# Designing a minibinder against PatD

The binder covers a mostly helical surface of the cyanobacterial protein PatD. The target's L78, T81, L84 and F85 form a largely nonpolar strip, with R74 and K77 toward one end and a loop of S89, V90 and S91 at the other. E82 and R98 add charge along the side.

Target sequence: MLPKSHFPLLSDWLNLLVEFQKIFTSNSDDIDQIFSQWRKIQNYLQTEIMTFEENNIDISAFPQWQSWQRETHRYWKLINTELLFWKSSVSPSTKQKRKESVLQHLQGMIQLTIKNQ

Starting binder, 72 residues: MEREELRALIRELIEALRELLEDLDEDEEEFKALIEALLKKIKNVNSEEEYEEFLDEFMELAEAYFEEHDAA

Backbone model:
């Protein structure tokens, strides 16, 4: 049985997402803290997840990994866009609507990651 | 809101949209086109009401785009 080398990446990814969820839920007034955590998520996605090659994983597991990789990247792009517009919103009701949408999609990405562990 | 505050918000949004364009890959041409159209339309925004309508309209399009392309 070949070792499954991608599981540490899934665990690290999940921890980054859960930490962001905590920060964004509890203190959405601290813009610097929120985007500092989001940049860590972006950097991990770009340097560890999207660069992960088929040679590092058992070939039988690669289609599922590749599917997860694409889906999580799409979630990240959506949430990244929502965060931009949440930050740019002036109206308190619009800003709250954007925050709720970010949290909803973030929870979806967290569940996607859990299902692939 | 004062006109100078609105101009600062628009400037920051333009910069952020350009950064978003840089982060998108070649296979996201439809979303890039949406953002490029947004960058053209934002030049016509002259009030806080227009600014908020602009954000709402685009975000609805972006959500629809990502949800249609989020096939399981």
């Amino acid at each position: 049985m070949l070792p499954k080398s991608h599981f540490p990446l899934l665990s690290d990814w999940l921890n980054l997402l859960v930490e962001f969820q905590k920060i964004f839920t509890s203190n959405s007034d601290d813009i610097d803290q929120i985007f500092s955590q989001w940049r860590k998520i972006q950097n991990y996605l770009q340097t560890e997840i999207m660069t992960f090659e088929e040679n590092n994983i058992d070939i039988s597991a690669f289609p599922q990994w590749q599917s997860w990789q694409r889906e999580t990247h799409r979630y990240w792009k959506l949430i990244n866009t929502e965060l931009l517009f949440w930050k740019s919103s002036v109206s308190p009701s619009t800003k709250q609507k954007r925050k709720e949408s970010v949290l909803q999609h973030l929870q979806g990405m967290i569940q996607l990651t859990i299902k692939n562990q | 809101m004062e006109r100078e505050e609105l101009r600062a918000l628009i400037r920051e949004l333009i910069e952020a949209l350009r950064e978003l364009l840089e982060d998108l890959d070649e296979d996201e041409e439809e979303f890039k086109a949406l953002i490029e159209a947004l960058l053209k339309k934002i030049k016509n925004v002259n009030s806080e009401e227009e600014y908020e309508e602009f954000l709402d309209e685009f975000m609805e399009l972006a959500e629809a785009y990502f949800e249609e392309h989020d096939a399981a």

The binder starts with its first and third helices against this strip, while E28 of its second helix pairs with the target's K77. All structures and binding effects here, however plausible, are computed predictions and have not been measured. Each step changes the best design so far, called the template.

## The third helix along the strip

Step 1. With L55I/F66Y, the design likely ranks far below the template as a binder. In the template, binder L55 rests against the target's F85 and S88, and binder F66 against K77 and L78. The variant has no reliable predicted placement, so its contacts cannot be read. Isoleucine branches close to the helix backbone and tyrosine adds a hydroxyl; either could disturb the fit.

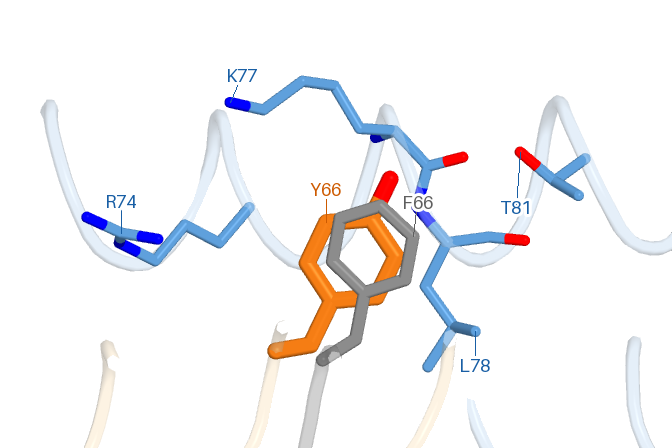
F66Y near the target's R74, K77, L78 and T81, with the old side chain gray, the new one orange and target residues blue. Dashes in these pictures mark polar contacts in a single prediction; a bond that most other predictions lack is treated as absent in the text.

Step 2. By the model's reckoning, the L55F/F58Y variant is about as good a binder as the template. Binder F55 keeps the target's F85 and trades S88 for R98. Binder position 58, which touched only F85, now also reaches the target's T81 and L78, hydrogen bonding to the latter's backbone. The binder sits differently, though, and the new contacts bring no net gain. Neither change is kept.

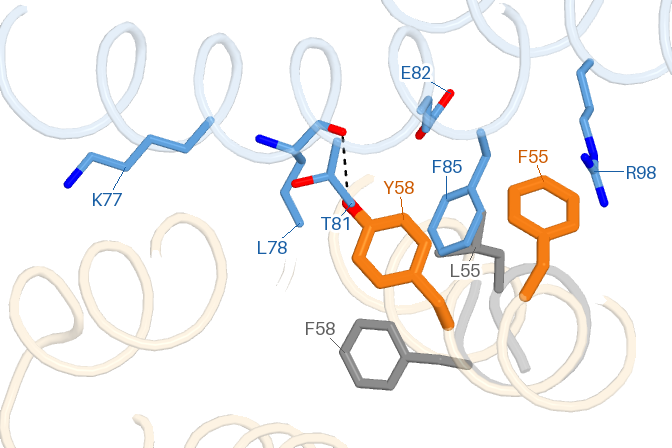
L55F/F58Y near the target's L78, T81, F85 and R98, with the old binder laid onto the new pose.

Step 3. With H69Q in place, the binder is predicted to match the template. Histidine and glutamine both just graze the target's R74, which suggests that this side chain contributes little. Binder M59 loses contact with the target's T81 at no evident cost, and the template stands.

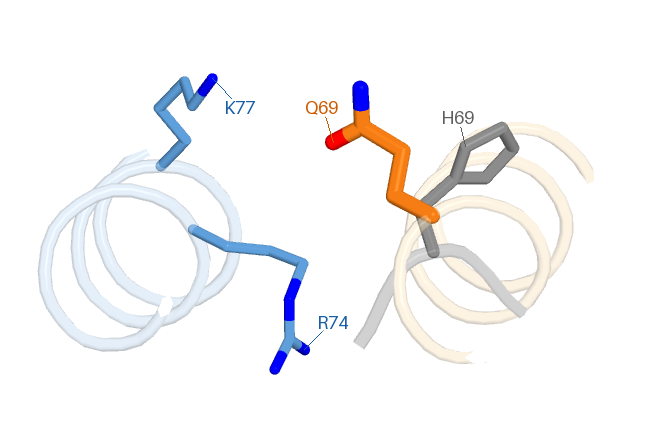
H69Q beside the target's R74 and K77.

Step 4. After L55Y/H69Y, the binder is expected to hold the target more loosely than the template does. The changes replace a leucine against the target's F85 and S88 and a histidine at the fringe of R74, and the variant cannot be placed with confidence. Phenylalanine at binder position 55 is tolerated in step 2, so an aromatic ring alone seems an unlikely cause. The hydroxyl, the second tyrosine or the absence of F58Y could each matter.

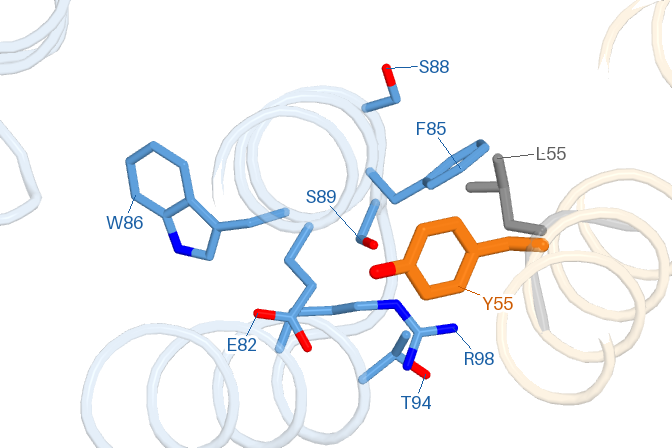
L55Y near the target's F85, S88, S89 and R98, with the variant laid onto the earlier design's pose.

## The edges of the site

Step 5. With L9Y, the design likely ranks alongside the template as a binder. Binder L9, in the first helix, only brushes the target's V90. The longer tyrosine settles against it, as does binder E48. Covering more of this loop valine appears to add little, and the change is not kept.

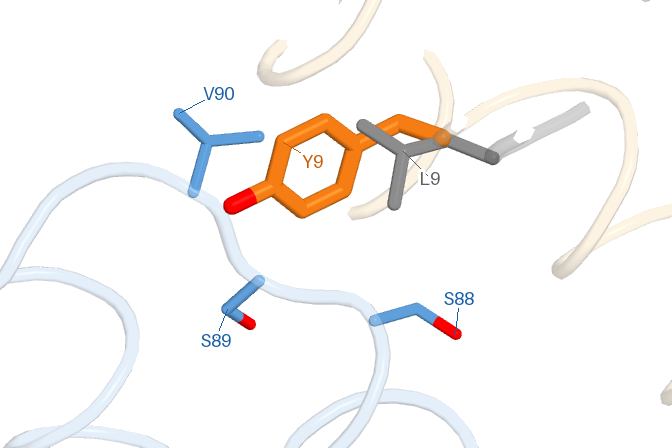
L9Y beside the target's S88, S89 and V90.

Step 6. The A71L variant is modelled to bind about as well as the template. Alanine in the binder's tail has no steady partner, whereas leucine reaches the target's R74 and Y75, and binder D25 gains a salt bridge to K77. Meanwhile binder L13 and M59 lose the target's F85 and T81, respectively. Gains at the edge may be offset by losses in the middle. A71 stays.

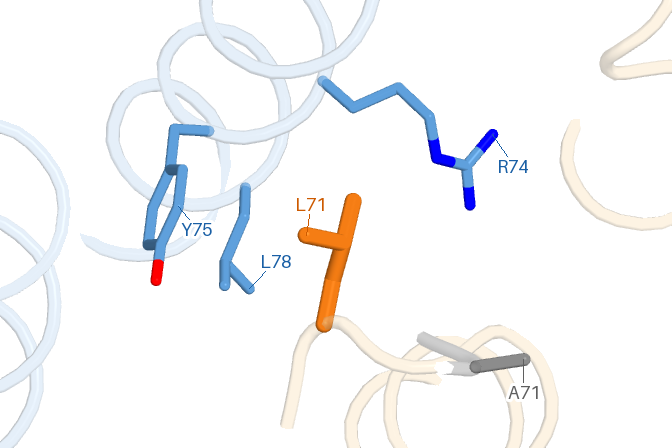
A71L near the target's R74, Y75 and L78, with the old binder laid onto the new pose.

Step 7. With E52H/D56S in place, the binder is predicted to underperform the template. Binder E52 hydrogen bonds to the backbone of the target's V90 and S91, and binder D56 forms a salt bridge with R98. The variant has no dependable pose. Serine cannot replace that charge pairing, a plausible cost, but the two changes are not separated here.

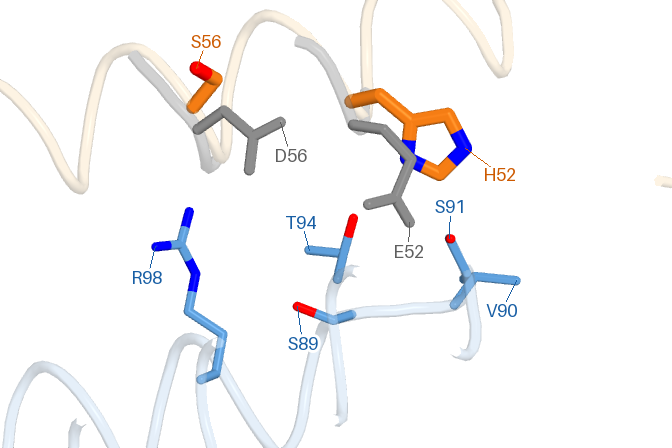
E52H/D56S near the target's V90, S91, T94 and R98.

## Around F85 and beside K77

Step 8. After M59Y, the binder is expected to grip the target more tightly than the template does. The methionine touches the target's T81, E82, F85 and R98; the tyrosine keeps only F85 and R98. A flat ring suits both an aromatic neighbor and an arginine, which may explain the gain. Binder A62 also meets F85 as L13 and L55 leave it, and binder E63 no longer crowds the like-charged target E82. M59Y enters the template.

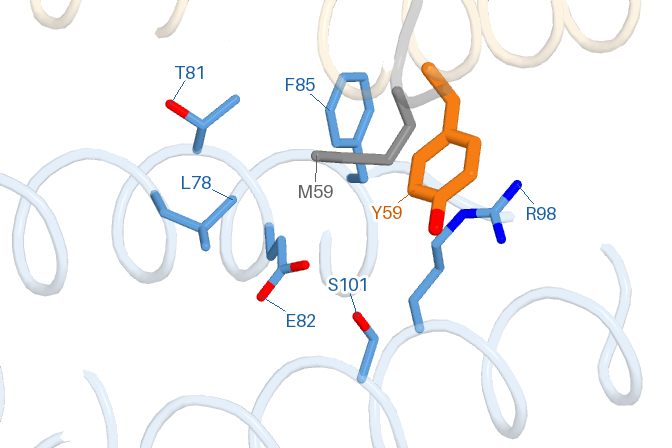
M59Y among the target's T81, E82, F85 and R98.

Step 9. With L24Q, the design likely ranks above the template as a binder. Neither residue at this binder loop position makes steady contact with the target, so contacts do not explain the result. A polar side chain may simply suit the loop better. L24Q is carried forward.

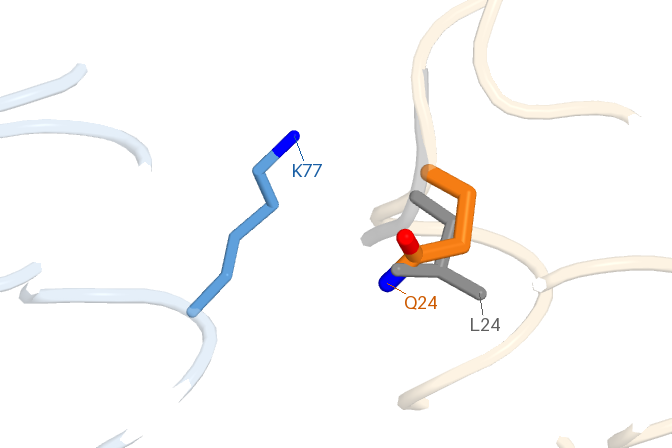
L24Q with the target's K77.

Step 10. By the model's reckoning, the A16I/E28D variant is a far weaker binder than the template. Binder A16 lies against the target's L84, and binder E28 forms a salt bridge with K77. No trustworthy pose emerges for the variant. Isoleucine may crowd a spot sized for alanine, or the shorter aspartate may fall short of the lysine.

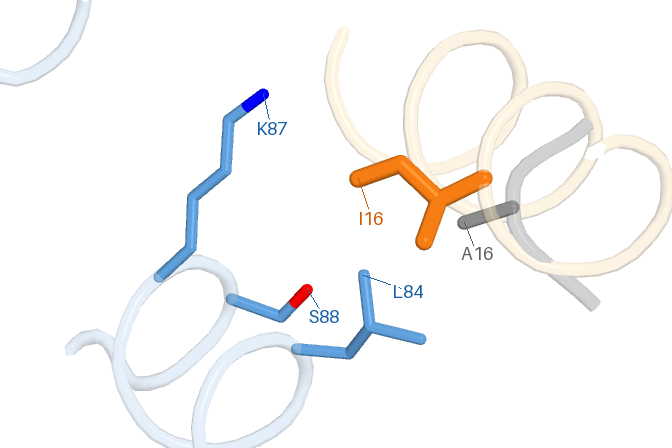
A16I near the target's L84, K87 and S88.

Step 11. With E52N in place, the binder is predicted to match the template. Asparagine gives up the glutamate's hydrogen bonds to the backbone of the target's V90 and S91 and only skims them, while binder F66 loses the target's K77. Those bonds therefore look dispensable. This points toward D56S in step 7, although histidine at 52 could carry its own penalty. E52 stays.

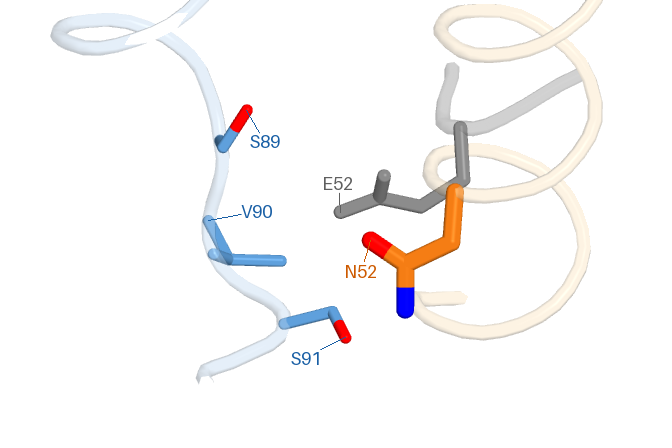
E52N beside the target's S89, V90 and S91.

Step 12. After Y59S, the binder is expected to hold on more loosely than the template does. Serine still touches the target's F85 and hydrogen bonds to R98, and binder L55 regains F85. This apparently cannot replace the broad surface that the tyrosine ring offers both target residues, so Y59 is retained.

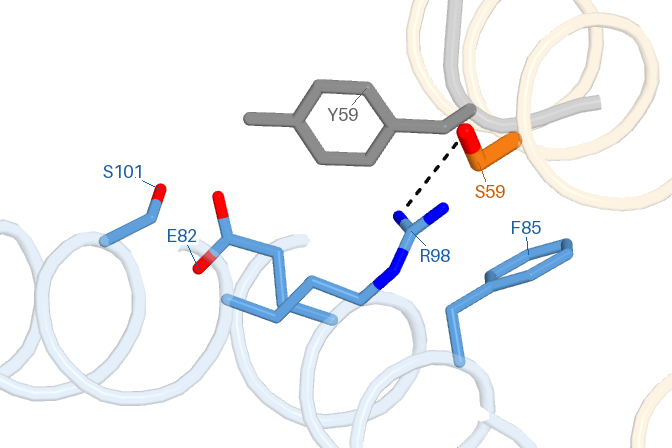
Y59S near the target's E82, F85, R98 and S101.

Step 13. With A16W/Y59I, the design likely ranks far below the template as a binder. The changes put a very large ring where alanine meets the target's L84 and remove the ring against F85 and R98. The model cannot settle on a placement. Both enlargements of binder A16 accompany large predicted losses, which hints at tight space, but neither is tested alone.

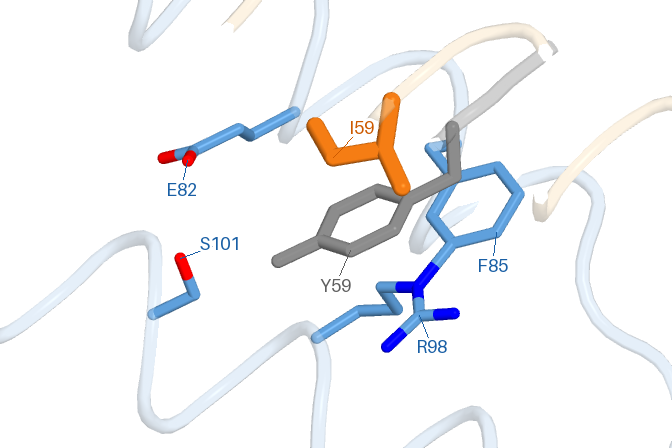
Y59I near the target's E82, F85, R98 and S101.

Step 14. The L55H/D70L variant is modelled as a stronger binder than the template. Binder L55 touches only the target's S88 at this point. Histidine lies against F85, S88 and S89 and hydrogen bonds to S88 and the F85 backbone, a good use of a polar ring where the strip gives way to serines.

At the other end, binder D70 hardly reaches the target's R74, while leucine rests against it, plausibly along its nonpolar stem. Binder E67 gains the target's L78, and binder E52 exchanges its bond to the V90 backbone for one to T94. Both changes join the template, and the credit cannot be divided.

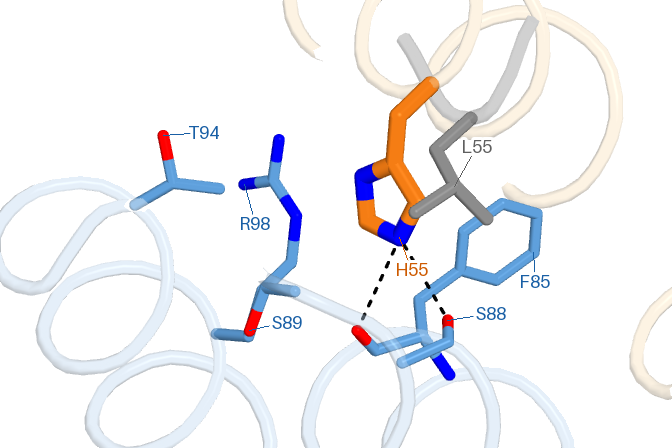
L55H among the target's F85, S88, S89, T94 and R98.

## Where the first and third helices meet T81

Step 15. With L20F in place, the binder is predicted to underperform the template. Binder L20 fits against the target's W76 and T81, but phenylalanine leaves both and only grazes R74 and K77. Binder A16 and L17 lose the target's L84 and F85, respectively, and E52 loses its bond to T94. The larger ring seems to unseat the first helix.

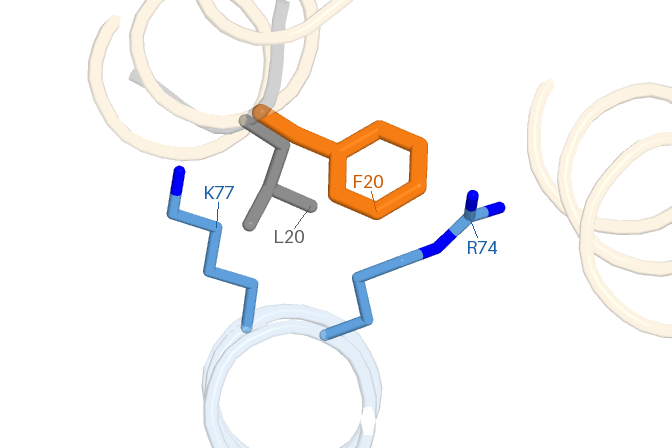
L20F near the target's R74 and K77, with the old binder laid onto the new pose.

Step 16. After L9V/L13P, the binder is expected to hold the target more loosely than the template does. Valine firms up a faint contact with the target's S88, and proline adds S88 to the leucine's partners, L84 and F85. Binder E12 also gains a salt bridge to the target's K87. However, binder A16, L17 and E67 lose their respective contacts with L84, F85 and L78. Proline lacks the backbone hydrogen a helix needs, making it the likelier cause, though it is not isolated.

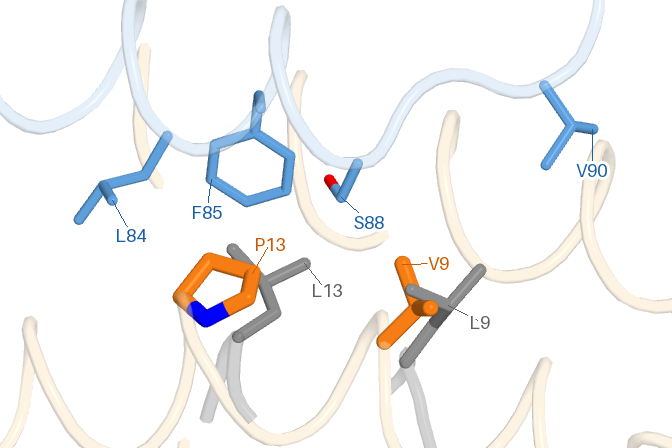
L9V/L13P near the target's L84, F85, S88 and V90.

Step 17. With F66Q, the design likely ranks below the template as a binder. The phenylalanine covers the target's K77, L78 and T81. Glutamine keeps the latter two and hydrogen bonds to T81, but binder L17 loses the target's T81 and F85, and binder L20 loses W76. The ring may help seat the first helix as well as cover nonpolar surface. F66 stays.

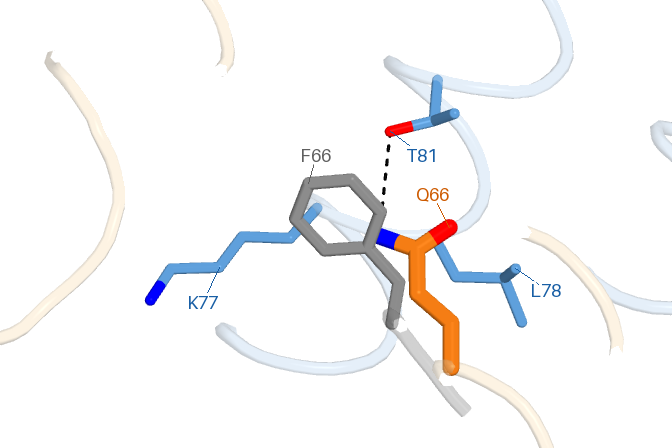
F66Q beside the target's K77, L78 and T81.

Step 18. By the model's reckoning, the E2T/L17I variant is a stronger binder than the template. Binder position 2 has no steady target contact before or after. Isoleucine at 17 keeps the target's T81 and F85 and lets go of L84, while the backbone of binder L20 gains a hydrogen bond to K77. A subtly better seat for the first helix is plausible, but E2T may contribute indirectly. Both are carried forward.

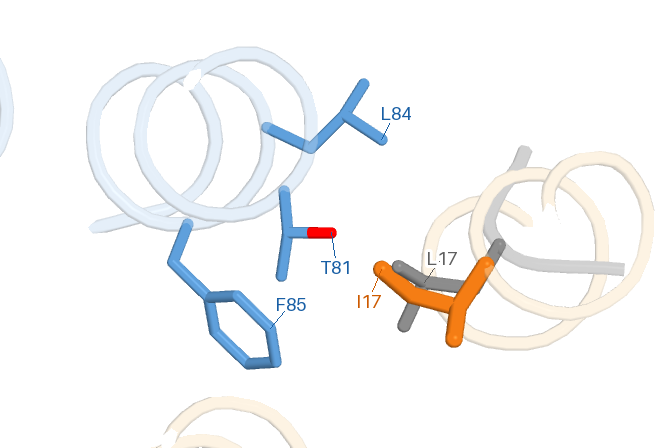
L17I against the target's T81, L84 and F85.

Step 19. With L20F in place, now alongside I17, the binder is predicted to underperform the template by a wide margin. The leucine's contact with the target's W76 and its backbone bond to K77 disappear, and phenylalanine scarcely meets T81. Binder L13 loses the target's L84, and I17 loses T81 and F85. New contacts from binder M1 and E48 to the target's V90 do not compensate. As in step 15, the ring appears too bulky here.

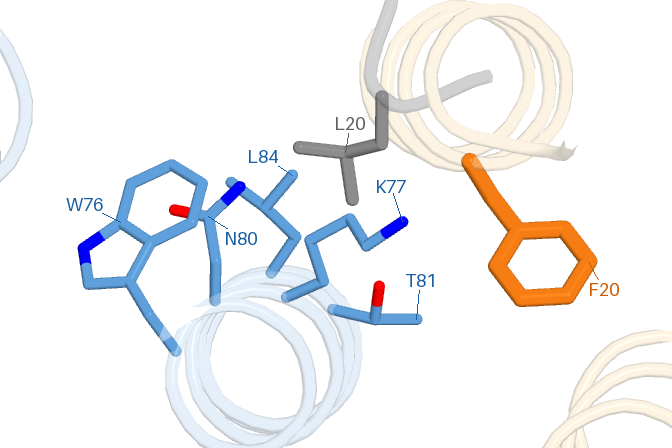
L20F near the target's W76, K77, N80, T81 and L84.

## What the PatD surface asks of a binder

The best design overall comes from step 18 and carries E2T/L17I/L24Q/L55H/M59Y/D70L. It is predicted to bind far better than the starting design, with a confidently modelled interface.

Final binder: MTREELRALIRELIEAIRELLEDQDEDEEEFKALIEALLKKIKNVNSEEEYEEFHDEFYELAEAYFEEHLAA

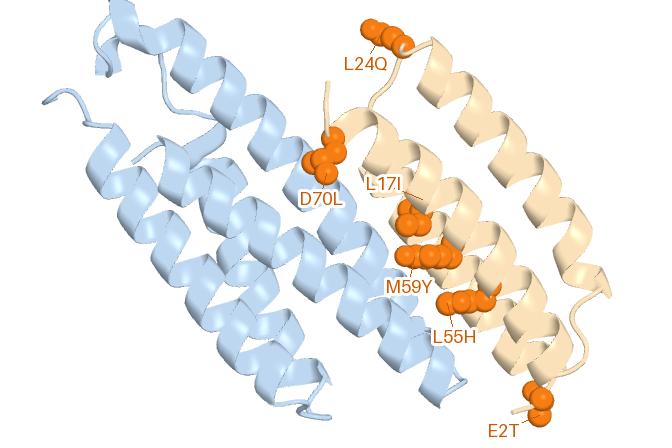
The whole final complex, with the target pale blue, the binder pale orange and side chains that differ from the start shown as orange spheres.

The predictions favor a binder centered on the target's F85, surrounded by binder L13, I17, H55, F58, Y59 and A62. Tyrosine is the best residue tried at 59, spanning the target's F85 and R98. Binder position 66 prefers phenylalanine to glutamine over the target's K77, L78 and T81, and position 20 prefers leucine to phenylalanine against W76 and T81. These preferences rest on single changes, as does the benefit of glutamine at 24, which has no steady target contact.

Paired changes give less certain support for a hydrogen-bonding histidine at binder position 55 near the target's S88, leucine at 70 over R74, Y75 and L78, and isoleucine at 17. They also favor keeping a small residue at 16 against the target's L84 and an acid at 56 opposite R98.

The predictions argue against extra bulk at binder positions 16 and 20, proline in the first helix, and trading the rings at 59 or 66 for the polar side chains tried, even when a hydrogen bond results. Extra contact at the margins, from binder position 9 or 71, brings no predicted gain on its own. The favored designs keep both helices seated on the central strip.